The target is an SCP-2 sterol transfer family protein: MRELFDARAVLFQSEDEGESLCIECAATREGGLAVLQESDGPLTLWCFEESPHRIETEVAPEDMGALLVHFRADNAGMLPAMLRMRFTGHESGQRIRRMLRGLQVPYRVYENAPVR

The starting antibody Fv, with heavy (HC) and light (LC) chains each numbered sequentially: VH: EVQLQESGPSLVKPSQTLSLTCSVTGDSVTNHVWSWIRKFPGNKLEYMGYINSSGSTGYHPSLKSRISITRDTSKNQYYLQLNSVTTEDTATYYCASIKYGVWGAGTTVTVSS VL: DIVLTQSPATLSVTPGDSVSLSCRASQSDGAEIHWYQQKSHESPRLLIKYTSTLESGIPSRFSGSGSGTDFTLSINSVETEDFGMYFCQQNDRPLLTFGGGTKLEIK

All structures and binding effects here are computed predictions, not observations.

## LC 29 and 93

What comes of LC D to Y at position 29 and R to Y at position 93? D29 pairs with target R95 but sits near like-charged E91; R93 pairs with target E19 and contacts C47.

The mutant ranks worse than the starting design, which remains the reference. LC Y93 meets target L43, but Y29 makes little contact, probably a poor exchange for salt bridges.

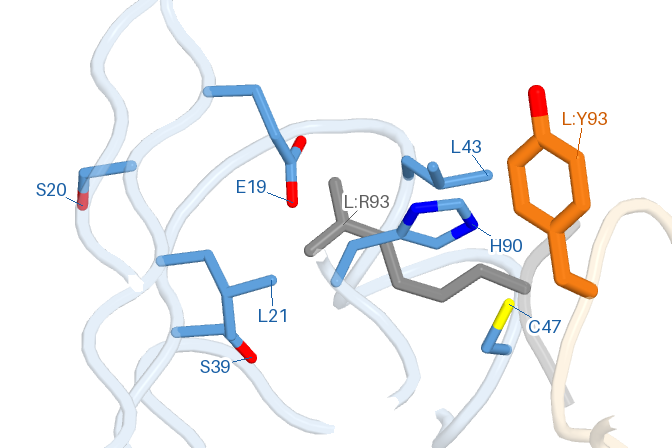
LC R to Y at position 93 near target E19, L43 and C47, with the old side chain gray, the new orange and target residues blue. Throughout, dashed lines are the polar contacts of just the one model drawn; a bond that most other predictions lack is treated as absent in the text.

## LC 50 and 51

How about LC Y to M at position 50 and T to S at position 51? Y50 lies against target I55, R97, V109 and E111, hydrogen-bonding to E111 and, through backbone, Y107. T51 touches target R101.

This ranks far worse, with no reliable placement on the target. Flexible methionine probably cannot replace the ring and its hydroxyl.

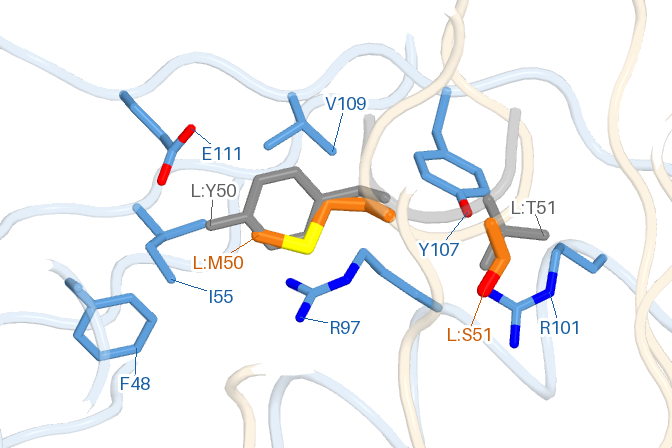
LC Y to M at position 50 and T to S at position 51, near target I55, R101 and E111.

## LC 50 and 91

What follows LC Y to L at position 50 and N to E at position 91? Y50 covers the patch around target V109, while N91 hydrogen-bonds to target C47's backbone.

The mutant ranks far worse, and its binding mode is uncertain. Leucine lacks the hydroxyl and glutamate the donor amide, so either could be responsible.

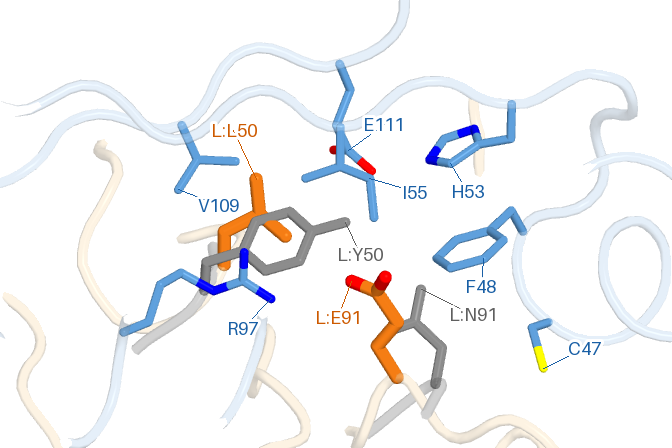
LC Y to L at position 50 and N to E at position 91, overlaid on the reference pose near target C47 and E111.

## HC 97 and 99

What about HC S to Y at position 97 and K to Y at position 99? In CDR-H3, S97 grazes target E49, while K99 makes a backbone hydrogen bond to E49 and a salt bridge with target E50.

The pair ranks far worse and yields no dependable pose. Crowding and lost charge are both plausible causes.

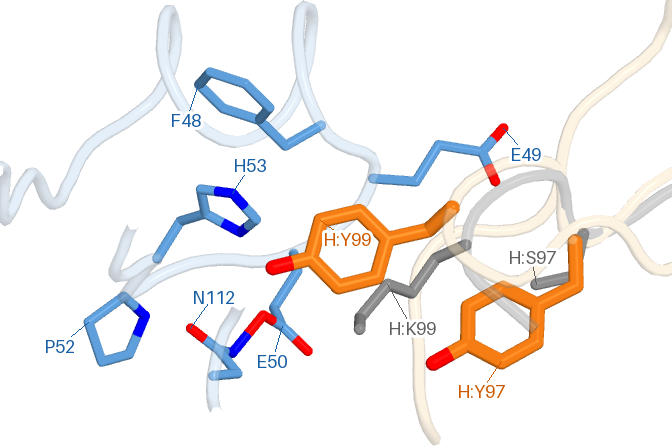
HC S to Y at position 97 and K to Y at position 99, overlaid on the reference pose near target E49 and E50.

## HC 50 and 59

How do HC Y to I at position 50 and Y to F at position 59 fare? Y50 rests on target L45 and W46; Y59 only brushes W46.

Together they rank worse. The same contacts persist, leaving the decline unexplained.

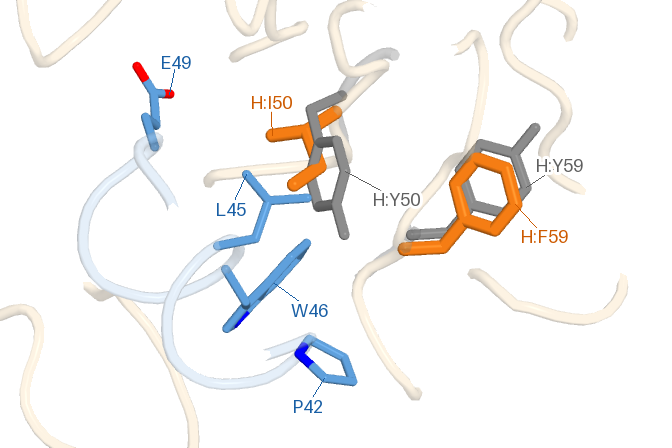
HC Y to I at position 50 and Y to F at position 59, near target L45 and W46.

## HC 52 and LC 32

What happens with HC N to D at position 52 and LC E to D at position 32? N52 touches target L45, and E32 forms salt bridges with target R97 and R101.

The mutant ranks better and becomes the reference. Its partners are unchanged; the shorter acid may suit the arginines, but neither mutation is tested alone.

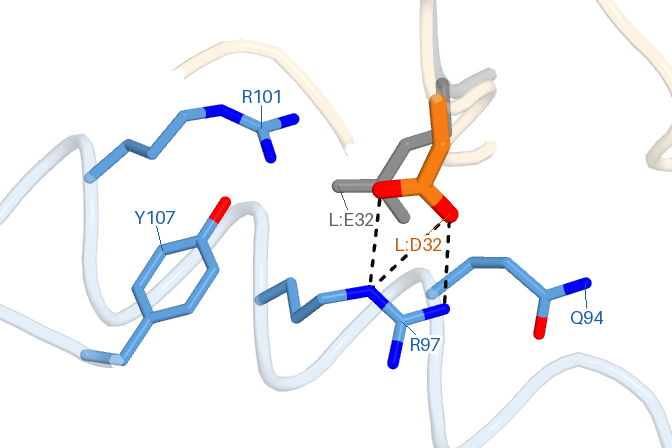
LC E to D at position 32, near target R97 and R101.

## HC 97 and LC 29

Do HC S to G at position 97 and LC D to E at position 29 matter? S97 skims target E49, and D29 lies near like-charged target E91.

The mutant ranks about the same, so the reference stays. Both new residues make only marginal contact, which may explain the tolerance.

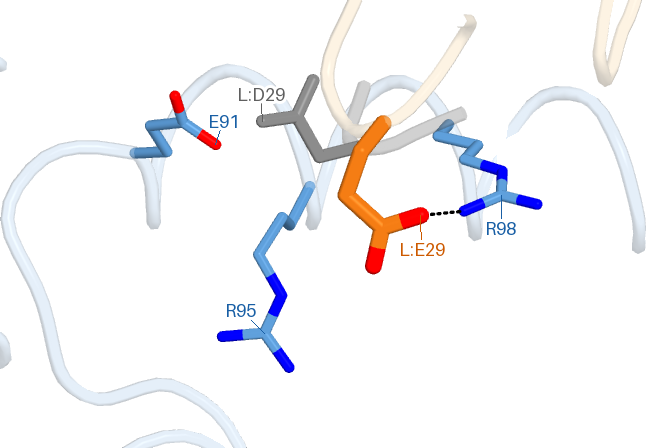
LC D to E at position 29, near target E91 and R98.

## LC 94

What does LC P to S at position 94 do? This CDR-L3 proline lightly touches target L43, W46 and C47.

It ranks better and is carried forward. Serine makes little contact itself, but LC A31 gains a backbone hydrogen bond to target R101. Removing the rigid proline may let the loops settle differently.

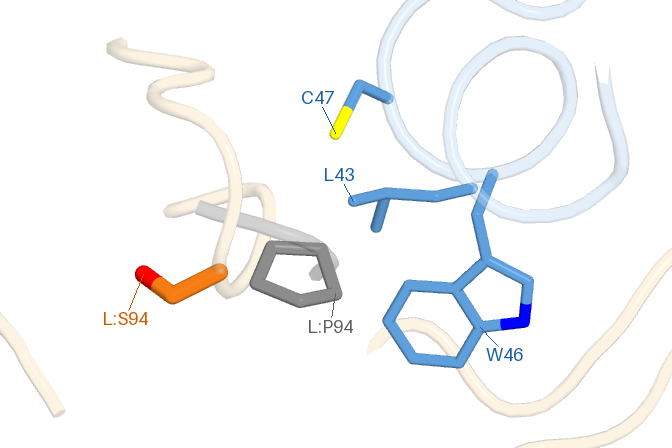
LC P to S at position 94, near target L43, W46 and C47.

## HC 99 and LC 30

And HC K to R at position 99 with LC G to V at position 30? K99 engages target E49 and E50, while G30 grazes target Q94 and R98.

Ranking better, this becomes the reference. HC R99 keeps the backbone hydrogen bond and salt bridge, and LC V30 brushes target R98. The contacts do not reveal which mutation helps.

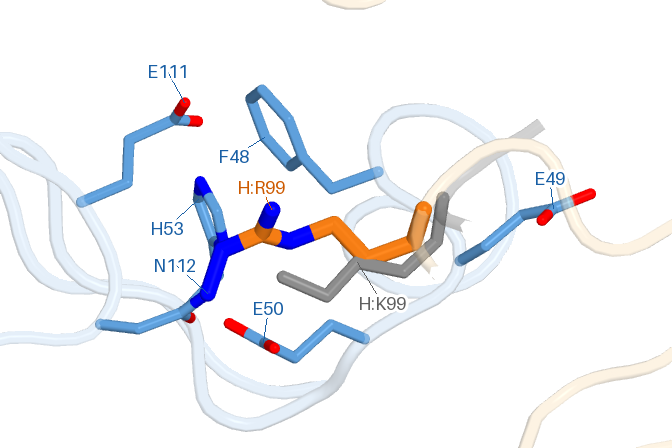
HC K to R at position 99, near target E49 and E50.

## LC 32 and 50

What results from LC D to E at position 32 and Y to V at position 50? D32 pairs with target R97 and R101; Y50 also lies against R97.

This ranks far worse, without a trustworthy pose. The starting design accommodates LC E32, so the likelier cause is valine's inability to cover the tyrosine's patch.

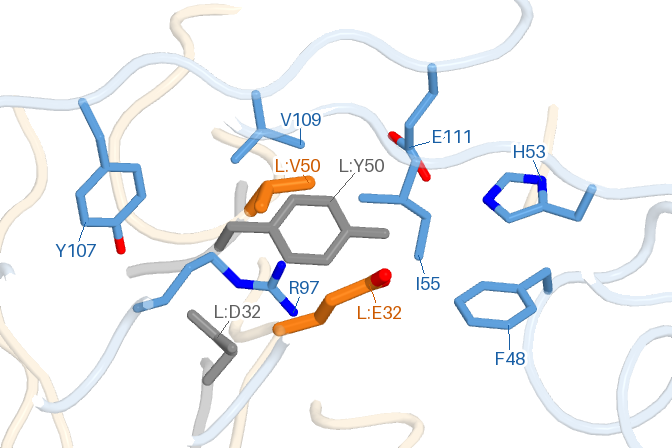
LC D to E at position 32 and Y to V at position 50, overlaid on the reference pose near target R97 and V109.

## LC 29 and 50

How about LC D to R at position 29 and Y to Q at position 50? D29 now just reaches target R98, while Y50 spans target I55, R97, V109 and E111.

The mutant ranks far worse and cannot be placed reliably. Glutamine offers hydrogen bonding but no ring, and arginine may be repelled by the target's basic helix.

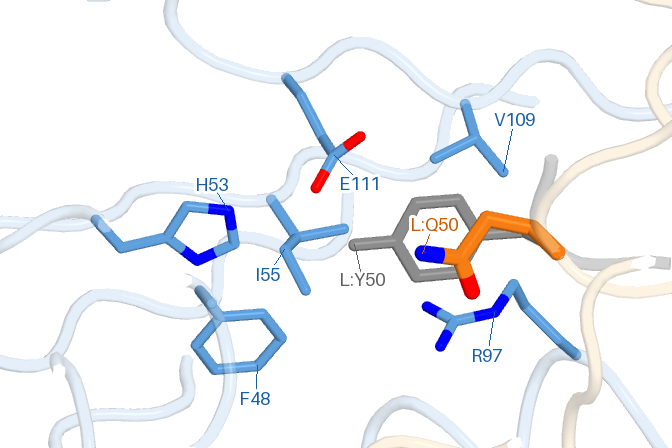
LC Y to Q at position 50, near target I55, R97 and E111.

## LC 50 and 51 again

What of LC Y to H at position 50 and T to Y at position 51? Y50 occupies that same patch, with T51 against target R101.

They rank far worse. LC H50 keeps target V109 and E111 but loses I55, R97 and Y107, while LC Y51 touches target R101 and Y107. LC K49 also loses its salt bridge with E111. Hydrogen bonding to E111 seems insufficient without the broader packing.

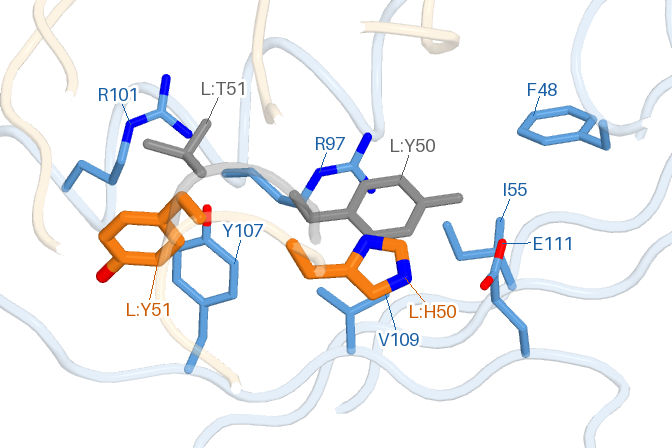
LC Y to H at position 50 and T to Y at position 51, near target R101, V109 and E111.

## LC 32 and 93

Where do LC D to S at position 32 and R to N at position 93 lead? D32 bridges target R97 and R101; R93 contacts target L43 and H90.

The mutant ranks far worse. The binder shifts, LC S32 hydrogen-bonds to target E111, and LC Y50 leaves target I55 and R97. The lost acid probably helps hold the binder in position.

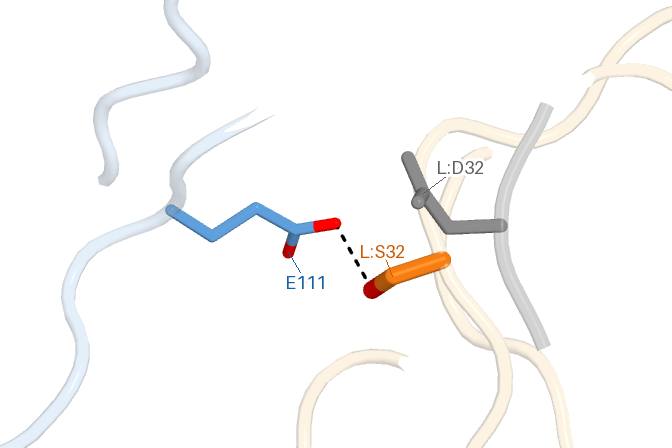
LC D to S at position 32 near target E111, with the reference overlaid on the new pose.

## HC 97 and LC 96

What follows HC S to T at position 97 and LC L to Y at position 96? S97 has slight contact with target E49, and L96 with target W46 and C47.

The result ranks far worse. LC Y96 additionally brushes target F48 and E49. The contacts offer no clear explanation, though added bulk may be costly.

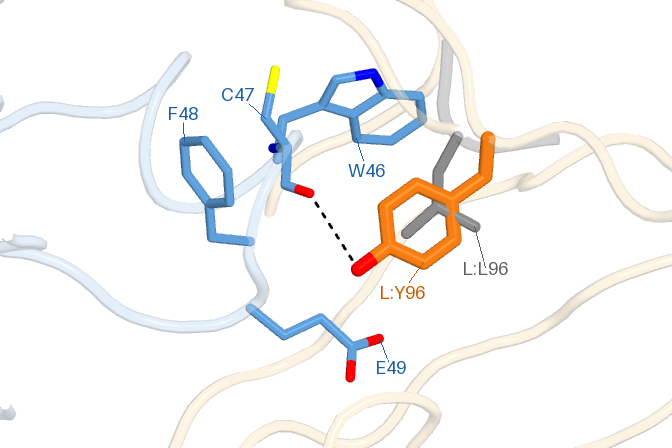
LC L to Y at position 96, near target W46, C47, F48 and E49.

## HC 52 and LC 96

How do HC D to S at position 52 and LC L to H at position 96 fare? D52 now only grazes target L45, as L96 does target W46 and C47.

This ranks better, and both mutations join the reference. HC S52 settles against L45, while LC H96 rests on W46 and hydrogen-bonds to its backbone. Either closer fit could contribute.

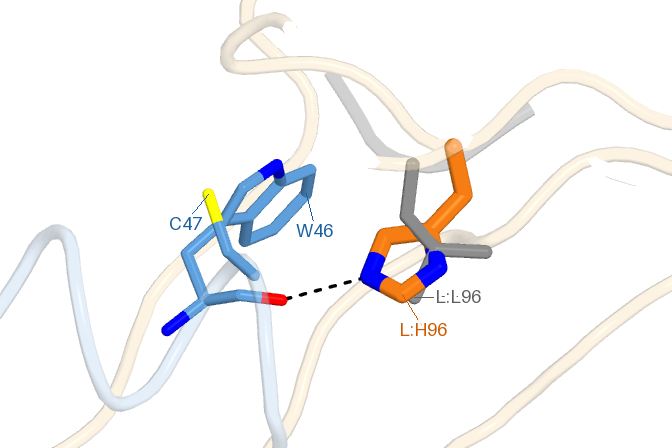
LC L to H at position 96, near target W46 and C47.

## LC 51

What does LC T to F at position 51 change? T51 now both touches and hydrogen-bonds to target R101.

The mutant ranks worse. Phenylalanine contacts target R101 and Y107, but the hydroxyl's bond disappears, as does LC D32's salt bridge with R101. New contacts elsewhere apparently fail to compensate.

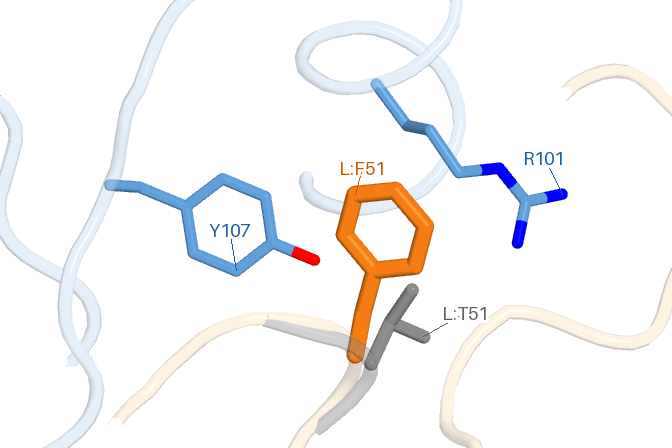
LC T to F at position 51, near target R101 and Y107.

## HC 50 and 99

What about HC Y to F at position 50 and R to Q at position 99? Y50 lies on target L45 and W46; R99 engages target E49 and pairs with E50.

The pair ranks worse. HC F50 keeps its partners, while HC Q99 holds E49 but loses E50, suggesting that the missing charge matters.

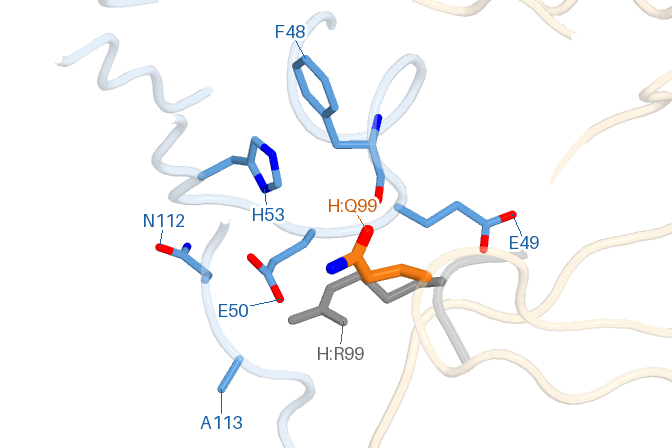
HC R to Q at position 99, near target E49 and E50.

## What does this target want?

The best design carries HC S52 and R99 with LC V30, D32, S94 and H96. It ranks far better than the start, with a confidently predicted interface.

Its sequence: VH: EVQLQESGPSLVKPSQTLSLTCSVTGDSVTNHVWSWIRKFPGNKLEYMGYISSSGSTGYHPSLKSRISITRDTSKNQYYLQLNSVTTEDTATYYCASIRYGVWGAGTTVTVSS VL: DIVLTQSPATLSVTPGDSVSLSCRASQSDVADIHWYQQKSHESPRLLIKYTSTLESGIPSRFSGSGSGTDFTLSINSVETEDFGMYFCQQNDRSLHTFGGGTKLEIK

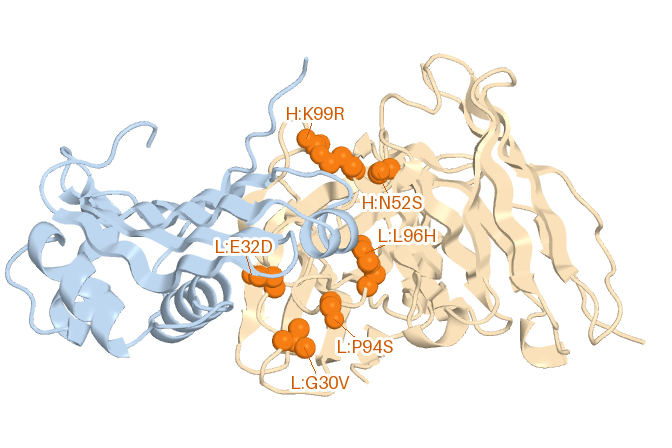
The final complex, with the target pale blue, the binder pale orange and mutated side chains as orange spheres.

The predictions favor tyrosine at LC 50, covering target I55, R97, V109 and E111. Every mutant replacing it ranks far worse, although each carries a second mutation. Nearby, target R97 and R101 call for an acid at LC 32, with a small hydroxyl-bearing threonine at LC 51.

On the target's acidic loop, they favor hydrogen bonds to E49 from HC S35, Y47 and the CDR-H3 backbone, plus a positive charge at HC 99 for E50. Around target L45, W46 and C47, the favored set is aromatic HC Y47 and Y50, small HC S52, and hydrogen-bonding LC N91, S94 and H96.

They argue against bulky rings at LC 51 and, on the evidence of paired mutations, against neutralizing LC 32 or HC 99, enlarging HC 97, or placing tyrosine at LC 96.